How does a binder grip a helical surface where oily side chains lie among charged ones? It has to cover the hydrophobic patches without stranding a charge away from water. That is the problem posed by this CopG/Arc/MetJ family transcriptional regulator from Leptolyngbya. All structures here are computed, and every statement about binding rests on a prediction rather than a measurement.

The target: MALNSEQQEFIQARVESGQYKNADEVVDAAFKLLEKREQYDRWLKDAREDVQVGLAELHRGEGVDGEVVIAQLRDKIAKARGTRE

The starting nanobody, numbered sequentially rather than by an antibody scheme: QVQLQESGGGLVQAGGSLRLSCAASGRTFSILVMGWFRKAPGKEREFVAAILWSDGSTYYADSVKGRFAFSRDNAKNTVYLQMNSLKPEDTAVYYCVALAVDEDELDDEDDFAYWGQGTQVTVSS

Co-folded model of the target and the binder:
Amino acid sequence: MALNSEQQEFIQARVESGQYKNADEVVDAAFKLLEKREQYDRWLKDAREDVQVGLAELHRGEGVDGEVVIAQLRDKIAKARGTRE
Amino acid sequence: QVQLQESGGGLVQAGGSLRLSCAASGRTFSILVMGWFRKAPGKEREFVAAILWSDGSTYYADSVKGRFAFSRDNAKNTVYLQMNSLKPEDTAVYYCVALAVDEDELDDEDDFAYWGQGTQVTVSS
């Protein structure tokens, strides 16, 4: 894969600054950040869908306590990240 | 971190109106739900209203339905609770709540629920 001059300068500046040992470390860090961003985007999408469903159920007036629904939605968001298993 | 700022509380006579505001601020975050709870002395905290951020759908506790109107300003991450036909039993500290995801806090310690400090509403007879 060929890198353009802007990309090469980006990598080289970070190695020359001492932030990274070599170009491979800059690339590895960039891929890890991209992966984290993709995980965040998937999680956010899932959280929005779960919240929409939960509030729609509350809106239909099935006697559901709004505080319980809010707490359940919070827990769904946390579980989607794997923080509350 | 998401921070919530409430305003608009105060003293009002029965039958009167007040408008509460809650503004969410912080770095990069996405709001999923905003809502209001209230706490009166000697009572448990009570759900008042919620709004789904994606489409603006609203839900109200039966005790306030028809009297309170919840709205939002997406550009300012702000919600408003218009409280009409107020009764002495509406006297409480009103708390804003947000369910939000902070893009910069992807660790395990984010609890996703953010609460304001509360604003006192007192309705005299």

All mutations are in the nanobody. The starting design cannot be placed reliably on the target, so its residues have no known partners.

What happens when Leu32 to Arg in CDR1 is paired with Glu105 to Arg in CDR3? Predicted affinity decreases, and the mutant's position stays uncertain. Added positive charge may suit this arginine-bearing target poorly, but no contacts confirm that.

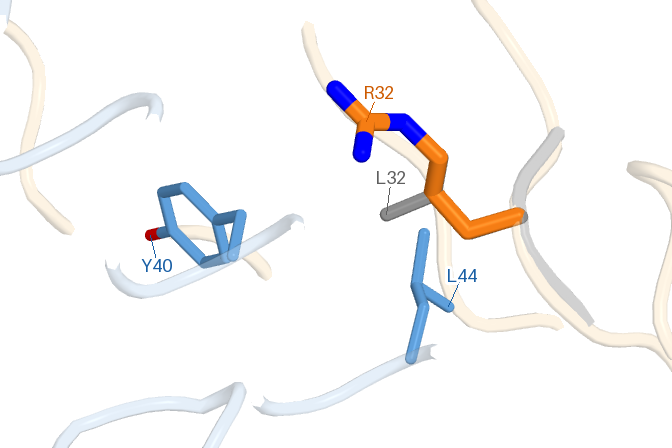
Leu32 to Arg near target Tyr40 and Leu44, with the old side chain gray, the new one orange and target residues blue. Only one of the repeated predictions is pictured each time, with dashes for its possible hydrogen bonds; the text counts only contacts that most of the models share.

How does Asp111 to Thr, which removes a charge from CDR3, fare alone? The calculation disfavors it, and offers no dependable complex to explain why.

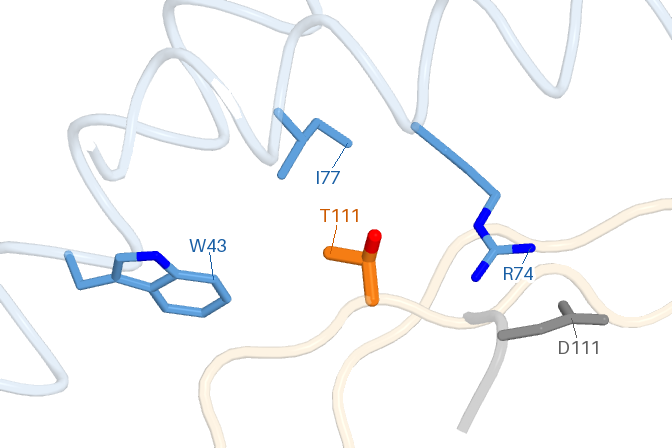
Asp111 to Thr, with target Trp43, Arg74 and Ile77.

What about Thr58 to Ile in CDR2, with Leu99 to Glu, Glu103 to Gln and Asp108 to Glu in CDR3? Predicted affinity falls. The binder remains unplaced, and no single mutation can be blamed.

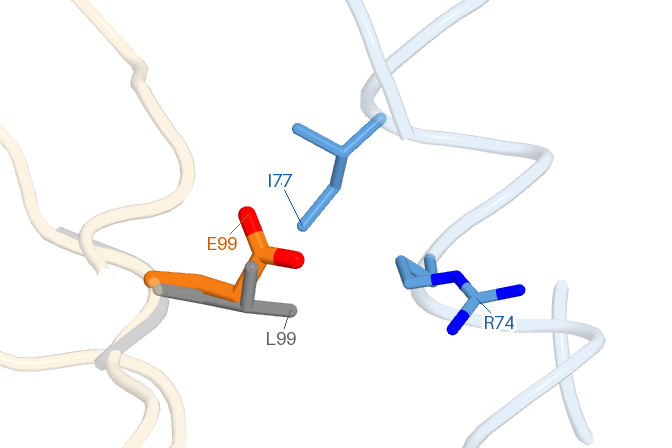
Leu99 to Glu, with target Arg74 and Ile77.

Suppose one leucine becomes aromatic and another polar, through Leu32 to Phe and Leu99 to Asn? This mutant is also disfavored by the calculation, again with no clear binding geometry.

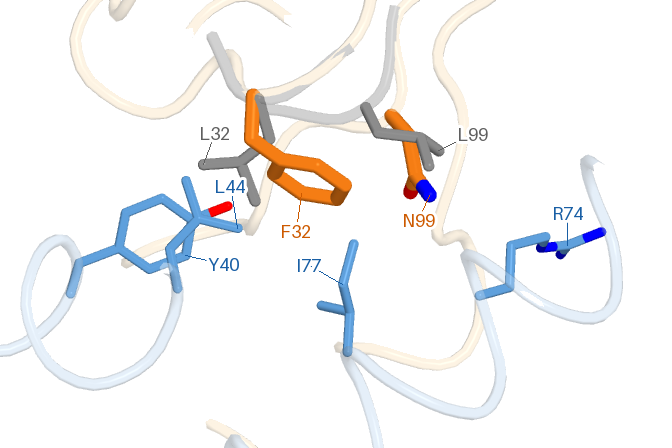
Leu32 to Phe and Leu99 to Asn, with target Tyr40, Leu44, Arg74 and Ile77.

What follows from Ser30 to Gly, Leu32 to Val, Thr58 to Gly and Asp111 to Val? Predicted affinity is essentially unchanged, although a defined complex appears. Gly30 forms a backbone hydrogen bond with target Tyr40, Val32 meets target Ile77, and Gly58 finds no lasting partner. Val111 lies against target Arg74, Ile77 and Ala78, with a backbone hydrogen bond to the arginine. The starting design remains the best design so far.

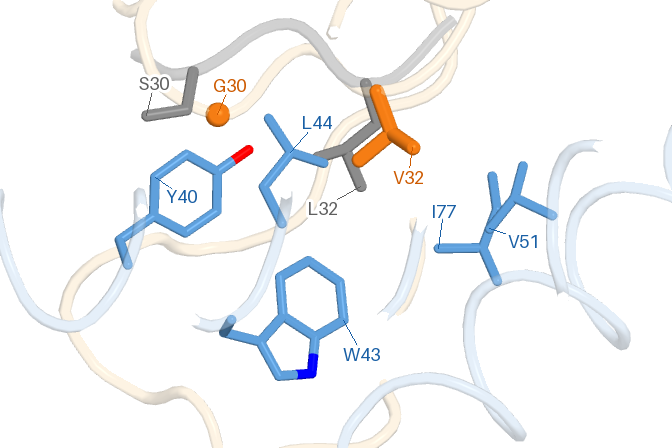
Leu32 to Val and Ser30 to Gly, with target Tyr40, Trp43, Leu44, Val51 and Ile77.

How does the calculation treat Tyr59 to Arg in CDR2, with Leu99 to Tyr, Asp111 to Leu and Phe112 to Leu in CDR3? It disfavors the set, and the placement is too doubtful to suggest a cause.

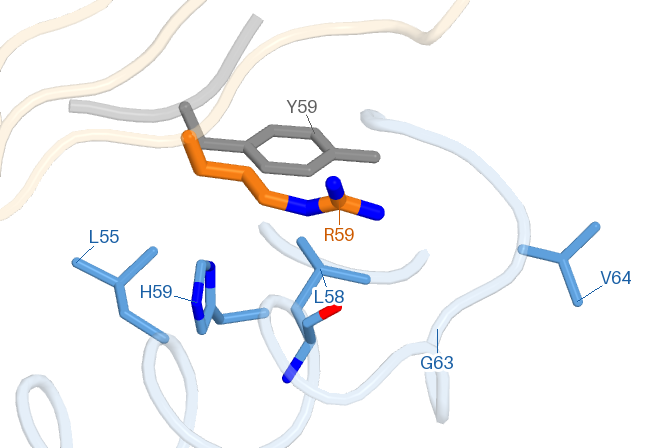
Tyr59 to Arg, with target Leu55, Leu58, His59, Gly63 and Val64.

What do Glu103 to Ile and Phe112 to Tyr, both in CDR3, do together? Predicted affinity increases, and this becomes the best design so far. Ile103 rests against target Lys36, Arg37 and Tyr40. Tyr112 covers target Arg74, Ile77 and Ala78 and hydrogen-bonds to Arg81. Lysine and arginine have long hydrocarbon stems that can accept nonpolar partners, and tyrosine adds a hydroxyl for a charged tip. Either mutation, or both, may account for the gain.

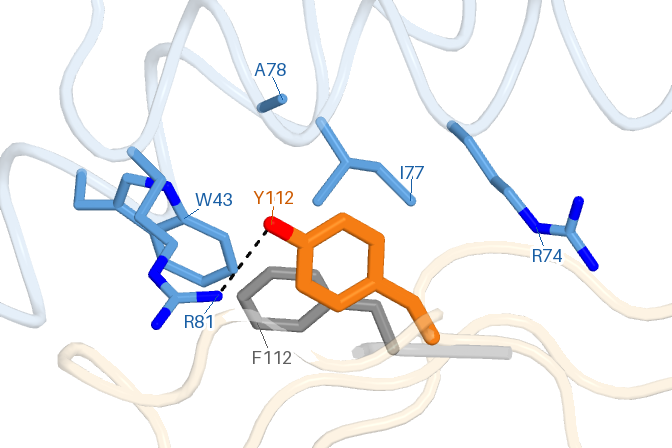
Phe112 to Tyr, with target Trp43, Arg74, Ile77, Ala78 and Arg81.

How does this design respond to Leu52 to Gln, Asp108 to Glu, Glu109 to Trp and Asp111 to Leu? Leu52, in CDR2, touches target Gln52 and Leu55. Asp108 has a backbone hydrogen bond to target Arg81, Glu109 grazes that arginine, and Asp111 forms a salt bridge with target Arg74.

Predicted affinity decreases, and the binder shifts. The glutamine keeps the leucine's partners and Trp109 reaches target Lys36, Tyr40 and Trp43, but Glu108 loses touch. Leu111 meets target Ile77 and holds Arg74 through a backbone hydrogen bond instead. The missing salt bridge may contribute, as may contacts lost by binder Leu32, Val101 and Ile103.

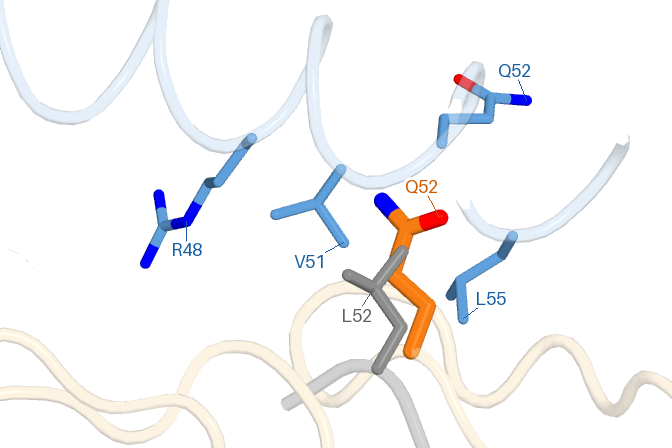
Leu52 to Gln, with target Arg48, Val51, Gln52 and Leu55.

What comes of Ala50 to Leu in CDR2, where the alanine only brushes target Leu55? Predicted affinity increases greatly, and the mutation is kept. Leu50 makes just light contact with target Val69 and Ile70. It may fill space or steady the binder, but these contacts do not explain so large an effect.

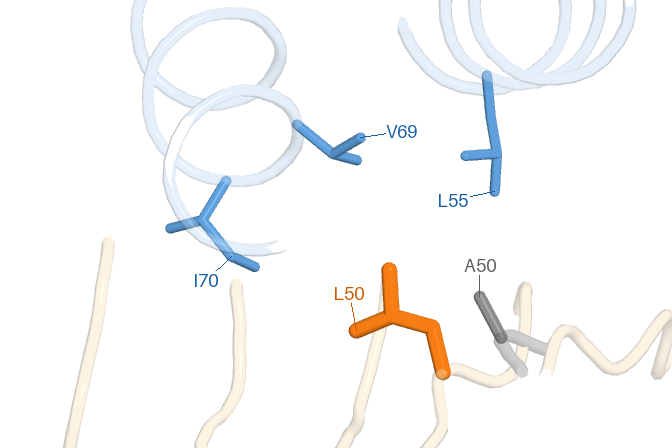
Ala50 to Leu, with target Leu55, Val69 and Ile70.

What is the effect of Ser30 to Ile with Leu106 to Ser? Ser30, in CDR1, hydrogen-bonds to target Tyr40 through both backbone and side chain, and touches Leu44. Leu106, in CDR3, lies against target Lys36, Gln39, Tyr40 and Trp43, with a backbone hydrogen bond to Arg81. The calculation strongly disfavors the pair, and the defined complex disappears. Losing the serine hydroxyl or the leucine's bulk could each loosen the hold around target Tyr40.

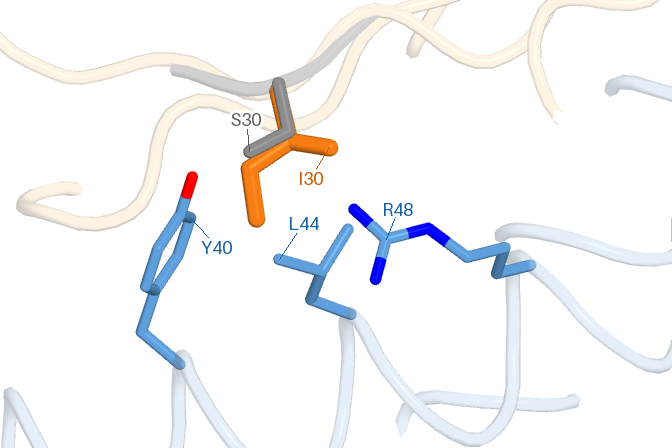
Ser30 to Ile, laid onto the earlier complex, with target Tyr40, Leu44 and Arg48.

And Leu52 to Asn alone, replacing a side chain that touches target Gln52 and Leu55? Predicted affinity drops. The asparagine retains only target Leu55. Elsewhere, binder Leu50 gains target Ile70, binder Leu99 trades target Ile77 for Arg74, and binder Thr28 and Leu106 each lose a partner. A polar amide probably covers this patch less well in the present arrangement.

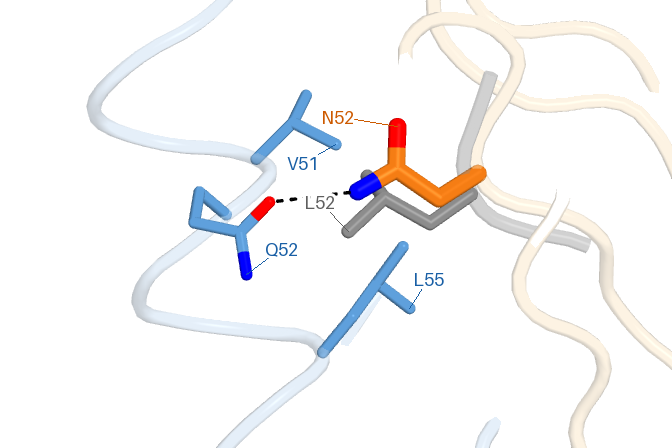
Leu52 to Asn, with target Val51, Gln52 and Leu55.

What does Ser30 to Ile do by itself, at the contact with target Tyr40 and Leu44? Predicted affinity decreases sharply, and no reliable placement remains. This mutation is therefore enough to undo the modelled complex, perhaps because this design depends on the serine's small size or its hydroxyl.

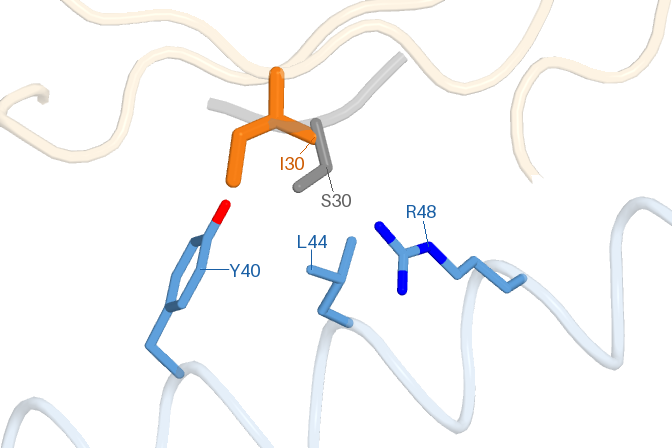
Ser30 to Ile, with target Tyr40, Leu44 and Arg48.

What if Leu50 to Ala is combined with Ile103 to Pro? The leucine skims target Val69 and Ile70, while the isoleucine meets target Lys36, Arg37 and Tyr40. The mutant is heavily disfavored by the calculation and has no settled position. Reverting to alanine gives up an earlier gain, but Ala50 allowed a defined complex alongside Ile103. Proline thus probably adds a cost, perhaps by constraining CDR3.

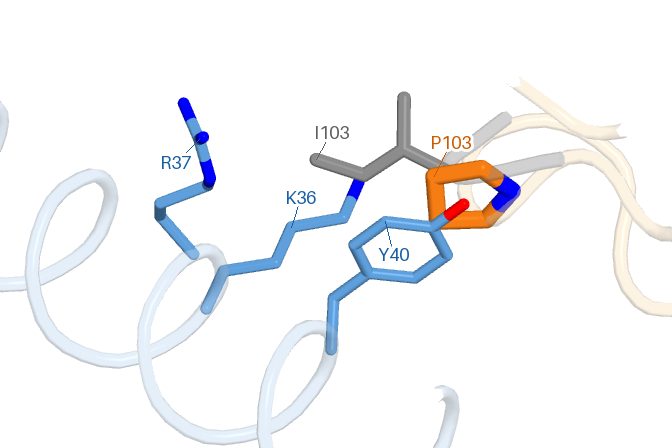
Ile103 to Pro, with target Lys36, Arg37 and Tyr40.

How does Val33 to Met fare in CDR1, where the valine lightly touches target Val51 and Leu73? Predicted affinity falls steeply, and the binder can no longer be placed. The longer side chain may not fit with its neighbors arranged as they are.

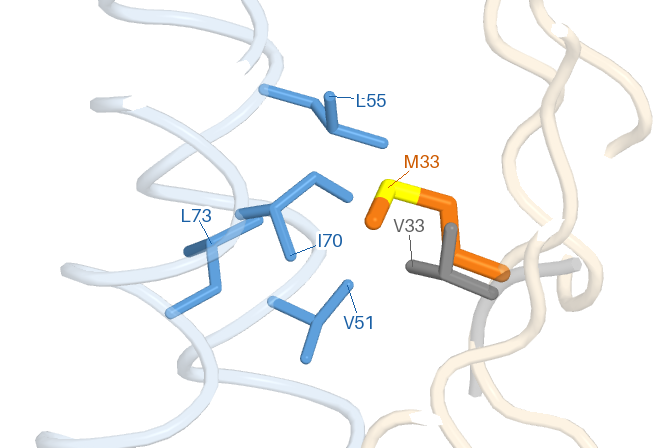
Val33 to Met, with target Val51, Leu55, Ile70 and Leu73.

What results from Leu99 to Asn with Tyr112 to Phe? Leu99 sits against target Ile70, Leu73 and Ile77. Tyr112 now contacts target Trp43, Ile77 and Ala78 and hydrogen-bonds to Arg81. The calculation strongly disfavors this mutant, whose geometry is uncertain. Putting an amide on an oily patch and removing a hydrogen-bonding hydroxyl are both plausible causes.

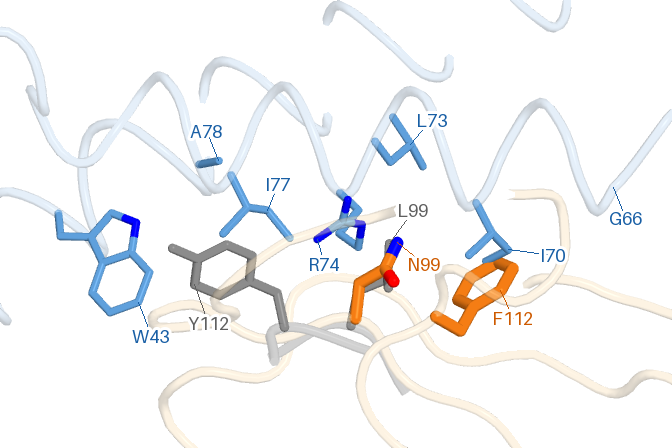
Leu99 to Asn and Tyr112 to Phe, laid onto the earlier complex, with target Trp43, Gly66, Ile70, Leu73, Arg74, Ile77 and Ala78.

What happens with Ser30 to Ile, Val33 to Met, Leu52 to Asn and Glu105 to Trp together? On the target, Ser30 holds Tyr40 and Leu44, Val33 grazes Val51 and Leu73, the binder's Leu52 meets Gln52 and Leu55, and Glu105 brushes Trp43 and Arg81.

Predicted affinity increases, and all four are kept. Trp105 spreads across target Leu33, Lys36, Arg37 and Tyr40, with a backbone hydrogen bond to Arg81. Met33 nestles against target Val51, Leu55 and Ile70, while Ile30 and Asn52 touch the target only lightly. Binder Phe47, Leu50 and Leu99 gain contacts, and Thr28 and Leu32 lose some. Three of these mutations were disfavored singly, so the tryptophan may support an arrangement that accommodates them, though it was never tested alone.

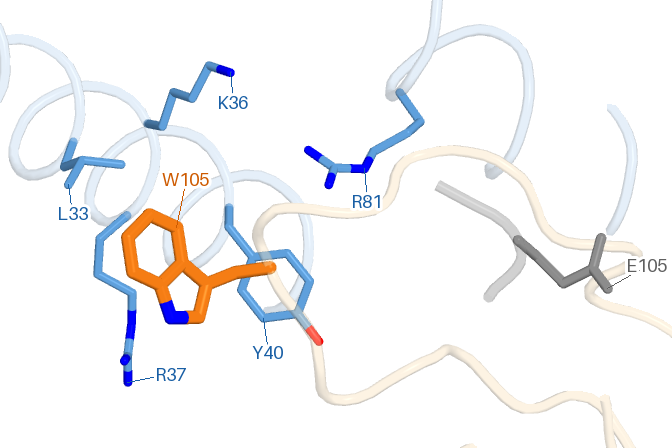
Glu105 to Trp, with target Leu33, Lys36, Arg37, Tyr40 and Arg81.

This mutant is the best overall, with predicted affinity far above the starting design's and an interface modelled with moderate confidence.

Its sequence: QVQLQESGGGLVQAGGSLRLSCAASGRTFIILMMGWFRKAPGKEREFVALINWSDGSTYYADSVKGRFAFSRDNAKNTVYLQMNSLKPEDTAVYYCVALAVDIDWLDDEDDYAYWGQGTQVTVSS

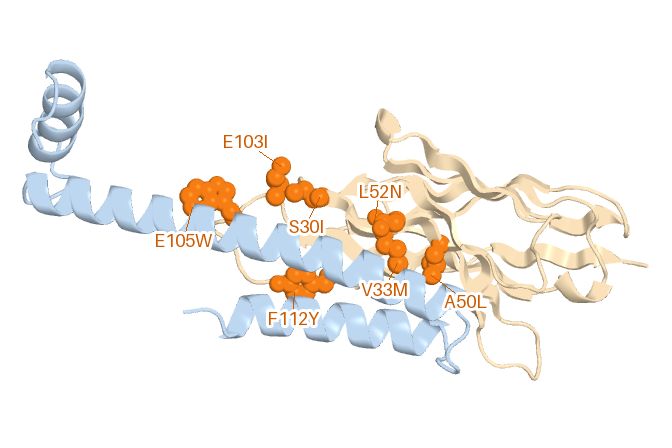
The final complex, with the target pale blue, the binder pale orange and side chains that differ from the start as orange spheres.

For this target, the predictions favor broad nonpolar coverage backed by polar contacts to arginines. In CDR3, the favored design places aromatic Trp105 by target Lys36, Arg37 and Tyr40, aromatic Tyr112 by target Trp43, Arg74, Ile77 and Ala78, and aliphatic Leu99 by target Leu73. Hydrophobic Met33, Leu50 and Tyr59 gather around target Leu55, with leucine at position 50 the clearest single gain. Backbone hydrogen bonds from binder Asp102, Asp107 and Asp111 reach target Tyr40, Arg81 and Arg74, respectively. The framework contributes too, with Phe37 against target Ile70 and Arg45 paired with target Glu67, although binder Glu44 lies near the like charge of target Asp65.

The predictions argue against proline at binder position 103 and, less directly, against polar replacements for Leu99 or loss of Asp111. They disfavor Ile30, Met33 and Asn52 as isolated mutations, and favor them only in combination with each other and Trp105.